A lysine stands at the centre of this site, reaching out from a target helix toward the starting binder's backbone and aromatic side chains. The target is an AAA family ATPase from Eubacteriales, possibly just one domain of it, and the binder is a helical miniprotein of 67 residues.

Target sequence: LDAELNEKVFGQEEAVKQVAEIIKLSKSGLGDESKPIGAFLFVGPSGVGKTELSTQLANTLGIKLLRYDMSEYAESHAVAKLIGSPAGYVGYDDGGVLTNALLQNPHCVLLLDEIEKAHPDIFKTFLQMFDYGMITDNKGRKVDCRNVIIIMTSNAGVEKASRGPIGFNPENAMIDGNAIDDAVKKLFKVEFRNRLTAIIRFNGLTKEMSTLIAKKELASLKMKLIEKGIDASFTDACVDKIAELGTSPEYGARELKRIIDDKLRKMFVGMIINKTAPAVCSVDYVDDEFKVLPVTVPVSVAETASDPEAAKEEIIE

Starting binder: SREEIWARMKELAEGPEELTPEQQEREDALWDALIAGDPDAPERLQEFEDEVEEDDEFFRLLELYQQ

Predicted structure:
């Protein structure tokens, strides 16, 4: 299973591993047979293989893919099409598109794109599905979902990494403190998150690739700054933040270069123009911003706590 | 192999892009324009950097690695 999925979906080996492990556990009989095979939330940028992994999973298992775009079901009038109209309303006898499809295909992959855009009433139906392995249609029929693989996708965190302010609060992170974890907590309630089998993270670039690209681009900036009389170094925190910010499936290394230009090159050019650039400095990421800190060799009597604050104020000006 | 590509990329990432003398002169001129406040210099510098990256071994290997 892992090998077949990795042949078709590139660069997402950890996502493939996590999904395959949970499906193997369910098929071995060690999972909870009263619930769906799995309820996954795929998070990451558009175009990185979330839909492709879902499609290839269905193909490899030989079961049908049922796909619904939740942006089409964001408003109350559209909800009835998906889960059925109440009694006494137009369309009651037709039932819901989703519930009818699950009745016809009890073994399937259910793909729900852009789940954060779904109307709240649809979330209630999904919670029932996750908890009890069934949903009740508008006619009171019980729809068995215990053989369904539920995959929900979201681009949560991408807009903040691409458009929002730098330096998300790490205390809100569930696992490693990245922007995606914070966005998931803001968009999805605890009761929803706790019922998921797994939250699967997809990145446009791997962390290792992004770091390597960031190091290469910063080495080029360092050489140019040396030619201008500035011996700059970049802390691990600076490099890690640039790498984190530069994940984009459509722009890759160019997005990382753009970030370095906007956040670092601009600062140094401003300092050169104003003749305030330090001869030796360290670029750090602290307090949700990039800072250029002069490097001075303290005379033998050092004031350990007060000098960093004073140096920061002089540089900022 | 992917492992060989990755190892080579790590080696190339330890240093700056290597420029020909002609490319170095172009980069210097663009940096001078940038410091002089030329409003077109940021875009022209980006275009120059894109040209360099098209022929750079690190970025060619990056494309191969992502296939």
């Amino acid at each position: 299973l892992d090998a077949e999925l990795n042949e078709k979906v590139f660069g997402q080996e950890e996502a493939v591993k996590q999904v395959a492990e949970i499906i193997k556990l369910s098929k071995s009989g060690l999972g909870d047979e009263s619930k769906p095979i799995g309820a996954f939330l795929f998070v990451g940028p558009s175009g990185v293989g979330k839909t492709e992994l879902s499609t290839q999973l269905a193909n490899t298992l030989g079961i049908k893919l049922l796909r619904y775009d939740m942006s089409e079901y964001a408003e109350s009038h559209a909800v009835a099409k998906l889960i059925g109209s109440p009694a006494g309303y137009v369309g009651y006898d037709d039932g819901g598109v989703l519930t009818n499809a699950l009745l016809q295909n009890p073994h399937c992959v259910l793909l729900l794109d852009e789940i954060e855009k779904a109307h709240p009433d649809i979330f209630k139906t999904f919670l029932q599905m996750f908890d009890y392995g069934m949903i009740t249609d508008n006619k009171g029929r019980k729809v068995d979902c215990r053989n369904v693989i539920i995959i929900m996708t979201s681009n949560a965190g991408v807009e903040k990494a691409s458009r929002g302010p730098i330096g998300f609060n790490p205390e809100n992170a569930m696992i490693d403190g990245n922007a995606i974890d914070d966005a998931v907590k803001k968009l999805f309630k605890v009761e929803f998150r706790n019922r998921l089998t797994a939250i699967i993270r997809f990145n446009g670039l791997t962390k290792e690739m992004s770091t390597l690209i960031a190091k290469k681009e910063l080495a080029s900036l360092k050489m140019k700054l040396i030619e201008k009389g500035i011996d700059a170094s970049f802390t691990d925190a600076c490099v890690d933040k640039i790498a984190e910010l530069g994940t984009s499936p459509e722009y890759g290394a160019r997005e990382l270069k753009r970030i370095i230009d906007d956040k670092l090159r601009k600062m140094f050019v401003g300092m050169i123009i104003n003749k305030t650039a330090p001869a030796v400095c360290s670029v750090d990421y602290v307090d949700d911003e990039f800072k250029v800190l002069p490097v001075t060799v303290p005379v033998s009597v050092a004031e350990t706590a007060s000098d960093p604050e004073a140096a920061k104020e002089e540089i900022i000006e | 192999s992917r492992e060989e590509i990755w190892a080579r990329m790590k080696e190339l990432a330890e240093g700056p892009e290597e420029l020909t003398p002609e490319q170095q002169e172009r980069e210097d001129a663009l940096w001078d324009a940038l410091i002089a406040g030329d409003p077109d210099a940021p875009e022209r510098l980006q275009e120059f950097e894109d040209e360099v990256e098209e022929d750079d071994e690190f970025f060619r290997l990056l494309e191969l690695y992502q296939q």

That lysine is Lys216. Residues numbered above 67 belong to the target, and the rest to the binder unless stated otherwise. Every structure here, and every rise, fall or tie, is a computational estimate rather than a measurement. Each trial is compared with the incumbent, the best design so far.

What does K10E do, reversing the charge of a lysine that rests against Leu212? The design ranks higher and becomes the incumbent. Glu10 keeps that contact, and Glu27 gains a salt bridge to Lys224. Shedding a positive charge near a lysine-rich target helix may be what helps.

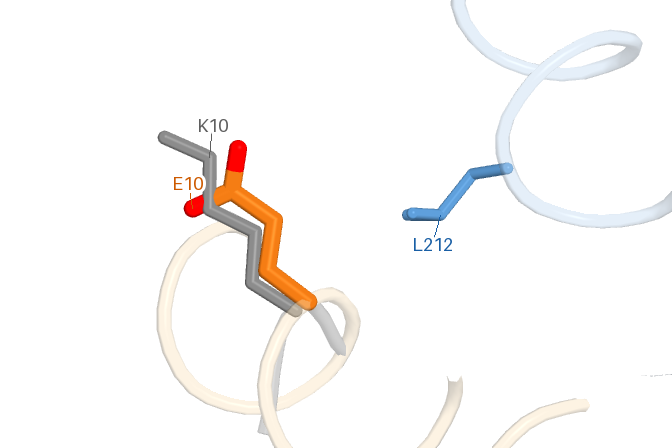
K10E beside Leu212, with the old side chain gray, the new one orange and the target blue. These views use one predicted model apiece and draw its polar contacts as dashes; a bond that most other predictions lack is treated as absent in the text.

How does D28Y/W31D fare, when Asp28 pairs with Lys224 near the like-charged Glu227, and Trp31 lies against Leu221, Lys224, Lys228 and Arg265? It ranks far lower and is dropped. Tyr28 hydrogen-bonds to Glu227 and Asp31 pairs with Arg265, but these probably cannot replace the broad indole surface and the Lys224 bridge.

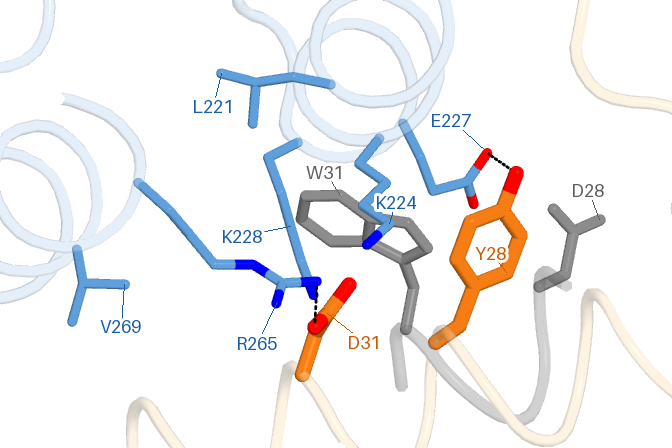
D28Y/W31D with Leu221, Lys224, Glu227, Lys228 and Arg265.

Loop residue Gly15 grazes Lys216 and Ala219, while Glu27 bridges to Lys224: what follows from G15L/E27Q? The pair ranks higher and is carried forward. Leu15 and Ala13 gain backbone hydrogen bonds to Lys216, Glu14 pairs with Lys215, and Gln27 still touches Lys224, although Glu49 and Glu53 each lose a bond to Lys257. Leucine may steady the loop by being less flexible than glycine, but neither edit is tested alone.

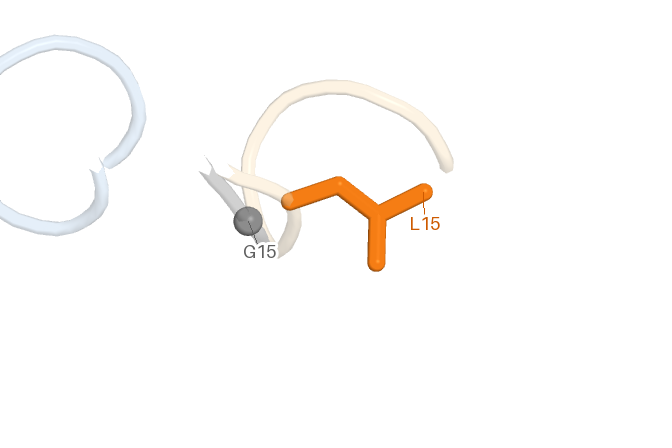
G15L, with no target residue near enough to draw.

Gln46 only brushes Arg254, so what comes of Q46E? The ranking holds level, and the incumbent stays. Glu46 merely skims Arg258, apparently too loosely for the opposite charges to matter.

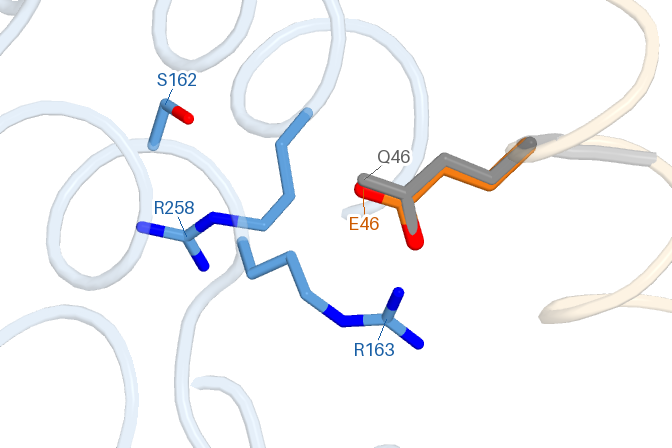
Q46E with Ser162, Arg163 and Arg258.

What about E17S/Q46E/E53R/F59Y, where Glu17 and Glu53 sit near the acidic Glu217, the Glu17 backbone bonds to Ser220, Gln46 brushes Arg254 and Phe59 leans on Lys216? This design ranks higher and takes over. Ser17 keeps the backbone bond, Arg53 pairs with Glu217, and Tyr59 hydrogen-bonds to Glu217 while touching Ile213, Lys216 and Ala253. Glu46 now bridges to Arg254 and Arg258, though a few other contacts loosen. Relieving repulsion around Glu217 is a plausible cause, but no single edit can be credited.

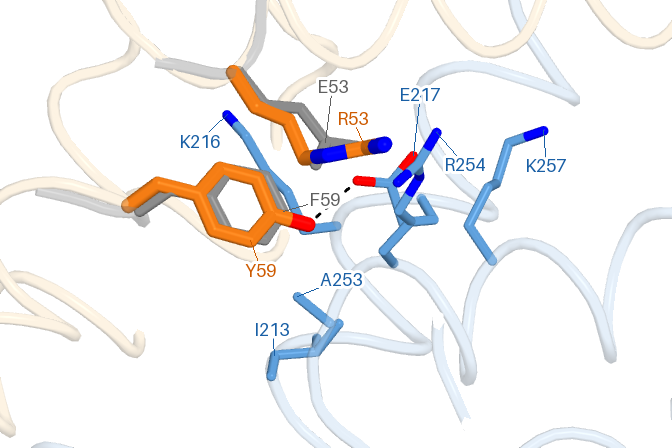
E53R/F59Y with Ile213, Lys216, Glu217 and Ala253.

What happens with S17A/L45K/R53L/L62K, given that Ser17 bonds to Ser220, Leu45 grazes Arg265, Arg53 pairs with Glu217 and Leu62 nestles against Met209 and Ile213? It ranks far lower and is discarded, with no reliable placement on the target. Lys62 would push a charge into a hydrophobic patch and Lys45 would approach an arginine, so either may contribute.

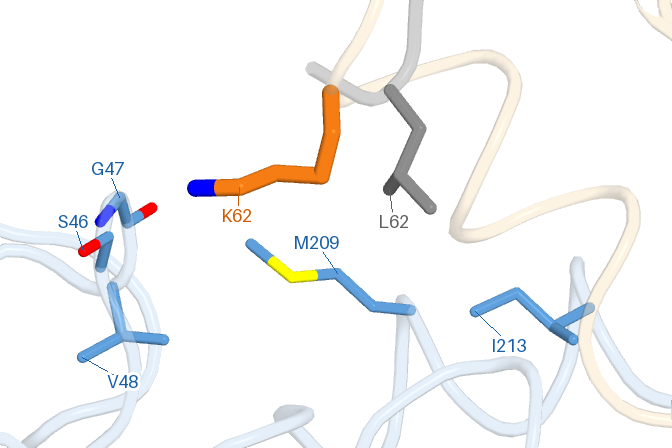
L62K with Met209 and Ile213.

Where does E14A/S17I land, altering the Glu14 that pairs with Lys215 and the Ser17 whose backbone bonds to Ser220? It ties with the incumbent, which remains. Ala14 only grazes Ala219, while Ile17 preserves the bond, as expected of a contact made through the backbone.

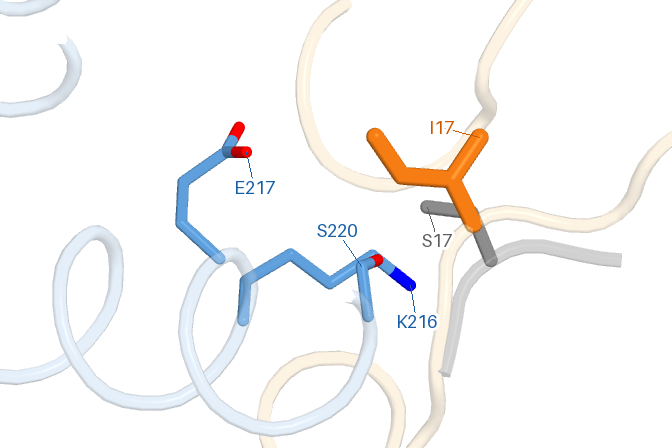
S17I with Lys216, Glu217 and Ser220.

Leu12 makes a backbone bond to Lys216, and Glu49 bridges to Lys257 and Arg265 near the acidic Asp261: how does L12F/E49D compare? It ranks about the same and is not kept. Phe12 hardly meets Lys216, and the shorter Asp49 pairs only with Lys257. The lost bonds seem dispensable, or perhaps offset by Glu46 settling against Arg258.

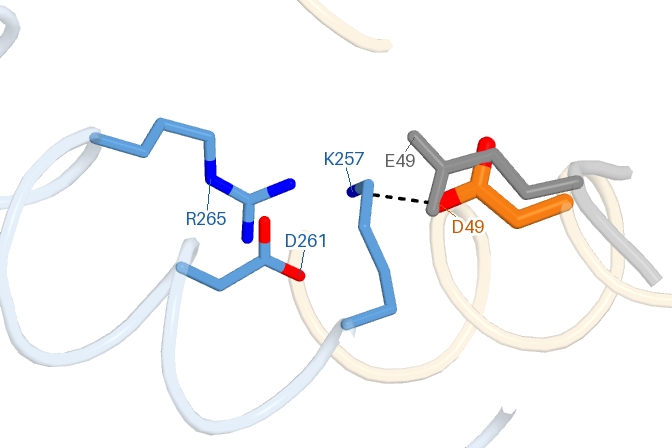
E49D with Lys257, Asp261 and Arg265.

What results from P16M/F58Y/L62Y/Q66Y, when Pro16 rests on Ala219, Ser220 and Met223, Phe58 on Leu212, Ile213 and Lys216, Leu62 on Met209 and Ile213, and Gln66 on Met209? The variant ranks far lower and is set aside, its docking too uncertain to read. The tyrosines may crowd the hydrophobic patch, and losing proline may slacken the loop.

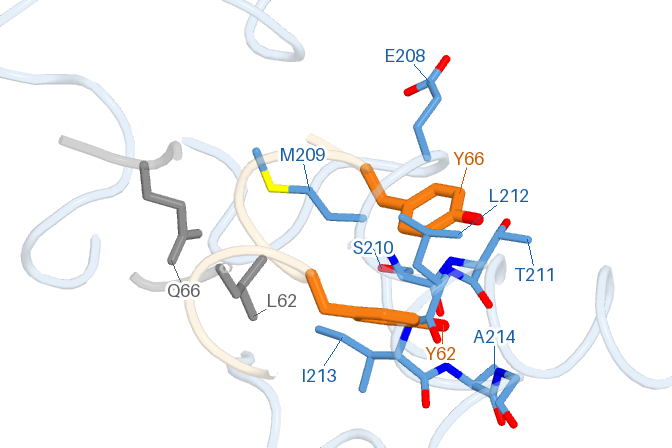
L62Y/Q66Y with Glu208, Met209, Leu212 and Ile213.

Trp6 covers Glu208, Met209 and Leu212, while Glu43 has no lasting target contact, so what does W6N/E43W bring? The ranking is essentially unchanged, as is the incumbent. Asn6 just skims Met209 and Leu212, and Trp43 finds no partner. The contacts don't explain why losing so large a side chain costs so little.

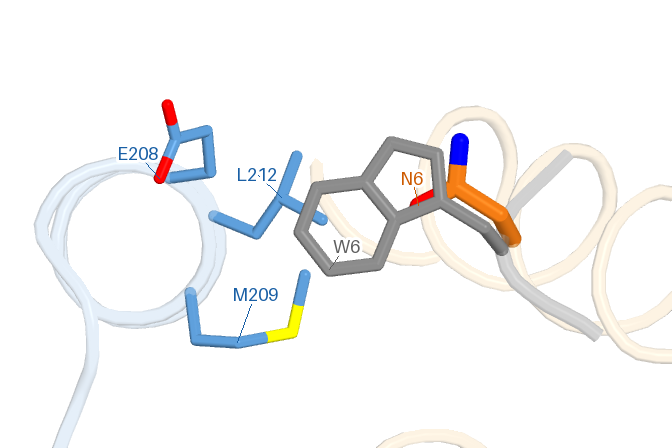
W6N with Glu208, Met209 and Leu212.

How does E10F/Q66L do, placing hydrophobic side chains where Glu10 meets Leu212 and Gln66 meets Met209? It comes out even and is not adopted. Both new residues keep the old partners, while Met9 slips off Leu212. Position 10 apparently needs no acid, which fits the idea that removing lysine was the earlier benefit.

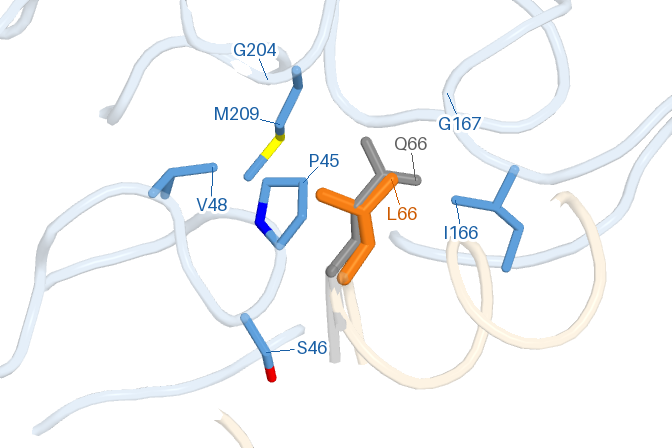
Q66L with Ile166, Gly204 and Met209.

What of E14Q/L15M/E49P/F58P, where Glu14 pairs with Lys215, Leu15 bonds to Lys216, Glu49 bridges to Lys257 and Arg265, and Phe58 lies over Leu212, Ile213 and Lys216? It ranks far lower, yields no trustworthy complex and is abandoned. Proline lacks the backbone hydrogen that helices use, so both helices may be distorted, and the Phe58 ring is gone too.

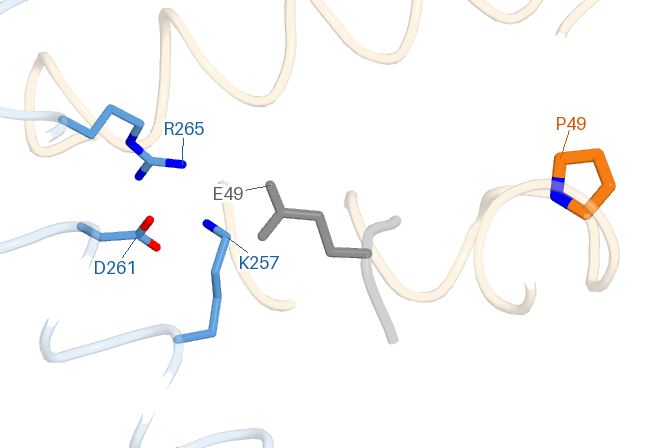
E49P with Lys257, Asp261 and Arg265.

What does E14I do alone, replacing the glutamate paired with Lys215? The design ranks level with the incumbent, which stands. Ile14 only brushes Ala219. As with alanine there, losing the bridge costs little, perhaps because it is exposed to water.

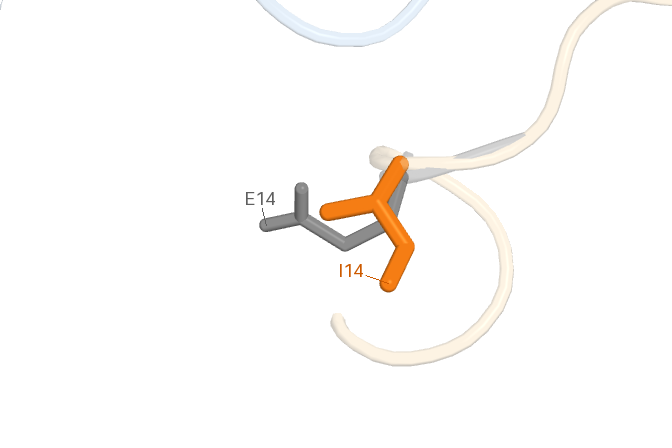
E14I, with no target residue within drawing range.

Ala13 touches Leu212 and bonds backbone to backbone with Lys216, which also pairs with Asp56: how does A13E/D56Q turn out? It ranks far lower and is rejected, with no dependable binding mode predicted. Glutamate may be too large and polar for so close an approach, and glutamine cannot form the salt bridge. Either could be responsible.

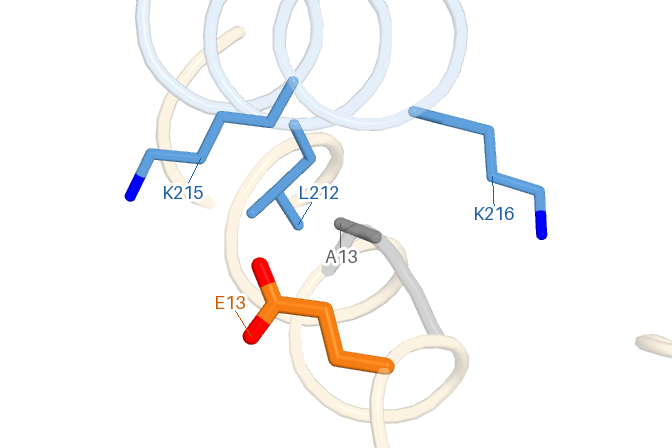
A13E with Leu212, Lys215 and Lys216.

And M9L/Y65F, where Met9 contacts Leu212 and Tyr65 contacts Met209? The ranking hardly moves, so the incumbent is retained. Leu9 draws back from Leu212, while Phe65 keeps Met209 and adds the target's Phe10. The ring seems sufficient without its hydroxyl.

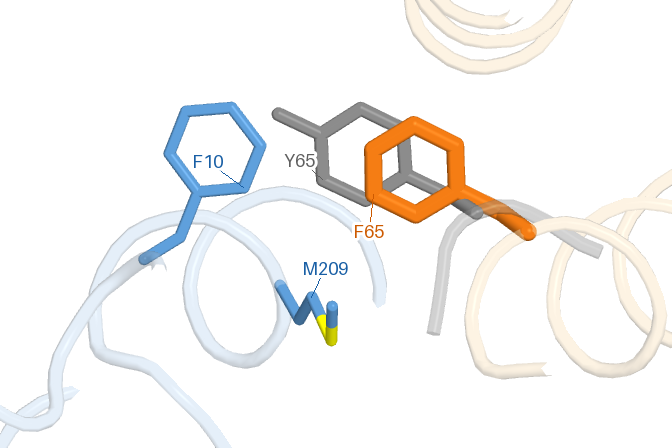
Y65F with the target's Phe10 and Met209.

What is the effect of E49A, trimming the glutamate that bridges to Lys257 and Arg265 beside Asp261? It ranks about the same and is not taken up. Ala49 grazes Lys257, Glu46 settles against Arg258, and Arg53 loses its bridge to Glu217. Relief from Asp261's like charge may offset the lost attractions.

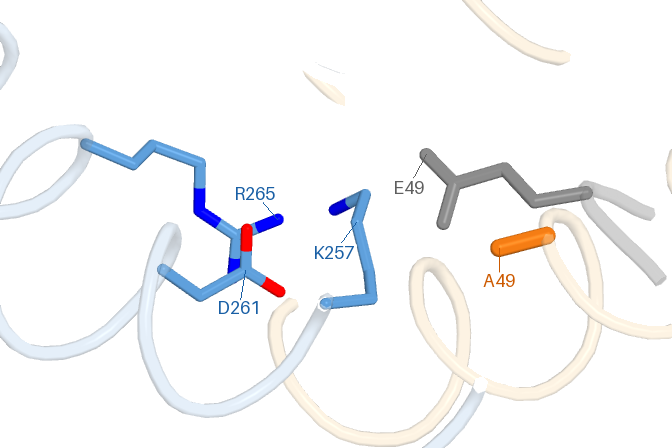
E49A with Lys257, Asp261 and Arg265.

The best design overall comes from the fifth trial and carries K10E/G15L/E17S/E27Q/Q46E/E53R/F59Y. It ranks far higher than the start, and its interface is predicted with confidence.

Final binder: SREEIWARMEELAELPSELTPEQQERQDALWDALIAGDPDAPERLEEFEDEVREDDEFYRLLELYQQ

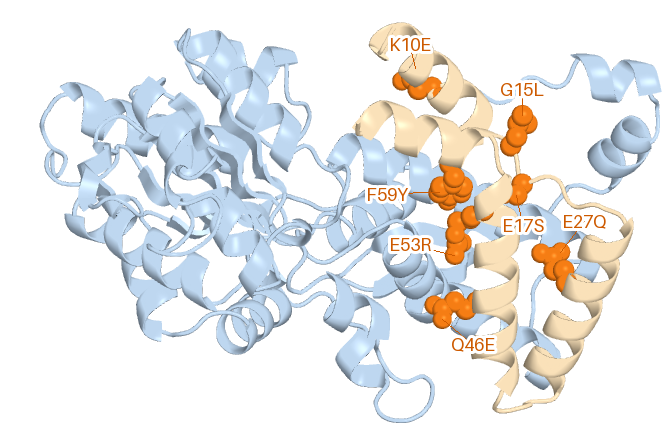
The final complex, with the target pale blue, the binder pale orange and the changed side chains as orange spheres.

The predictions favor a binder that covers Met209, Leu212 and Ile213 with hydrophobic Phe58 and Leu62, and lays a large aromatic, Trp31, between Leu221 and Arg265. Around Lys216 they favor a small Ala13, backbone hydrogen bonds from the stretch before Pro16, and an acidic Asp56. Near Glu217 they favor a neutral position 17 and hydrogen-bond donors such as Arg53 and Tyr59, while acids at 28, 32, 46 and 50 complement the target's lysines and arginines. Most of these preferences are inferred from contacts and grouped edits. Positions 6, 9, 14, 43, 49 and 65 tolerate some substitution. The designs favored avoid lysine at 10, acids beside Glu217, charge or extra bulk at 62, a small polar residue at 31, and proline within the contacting helices.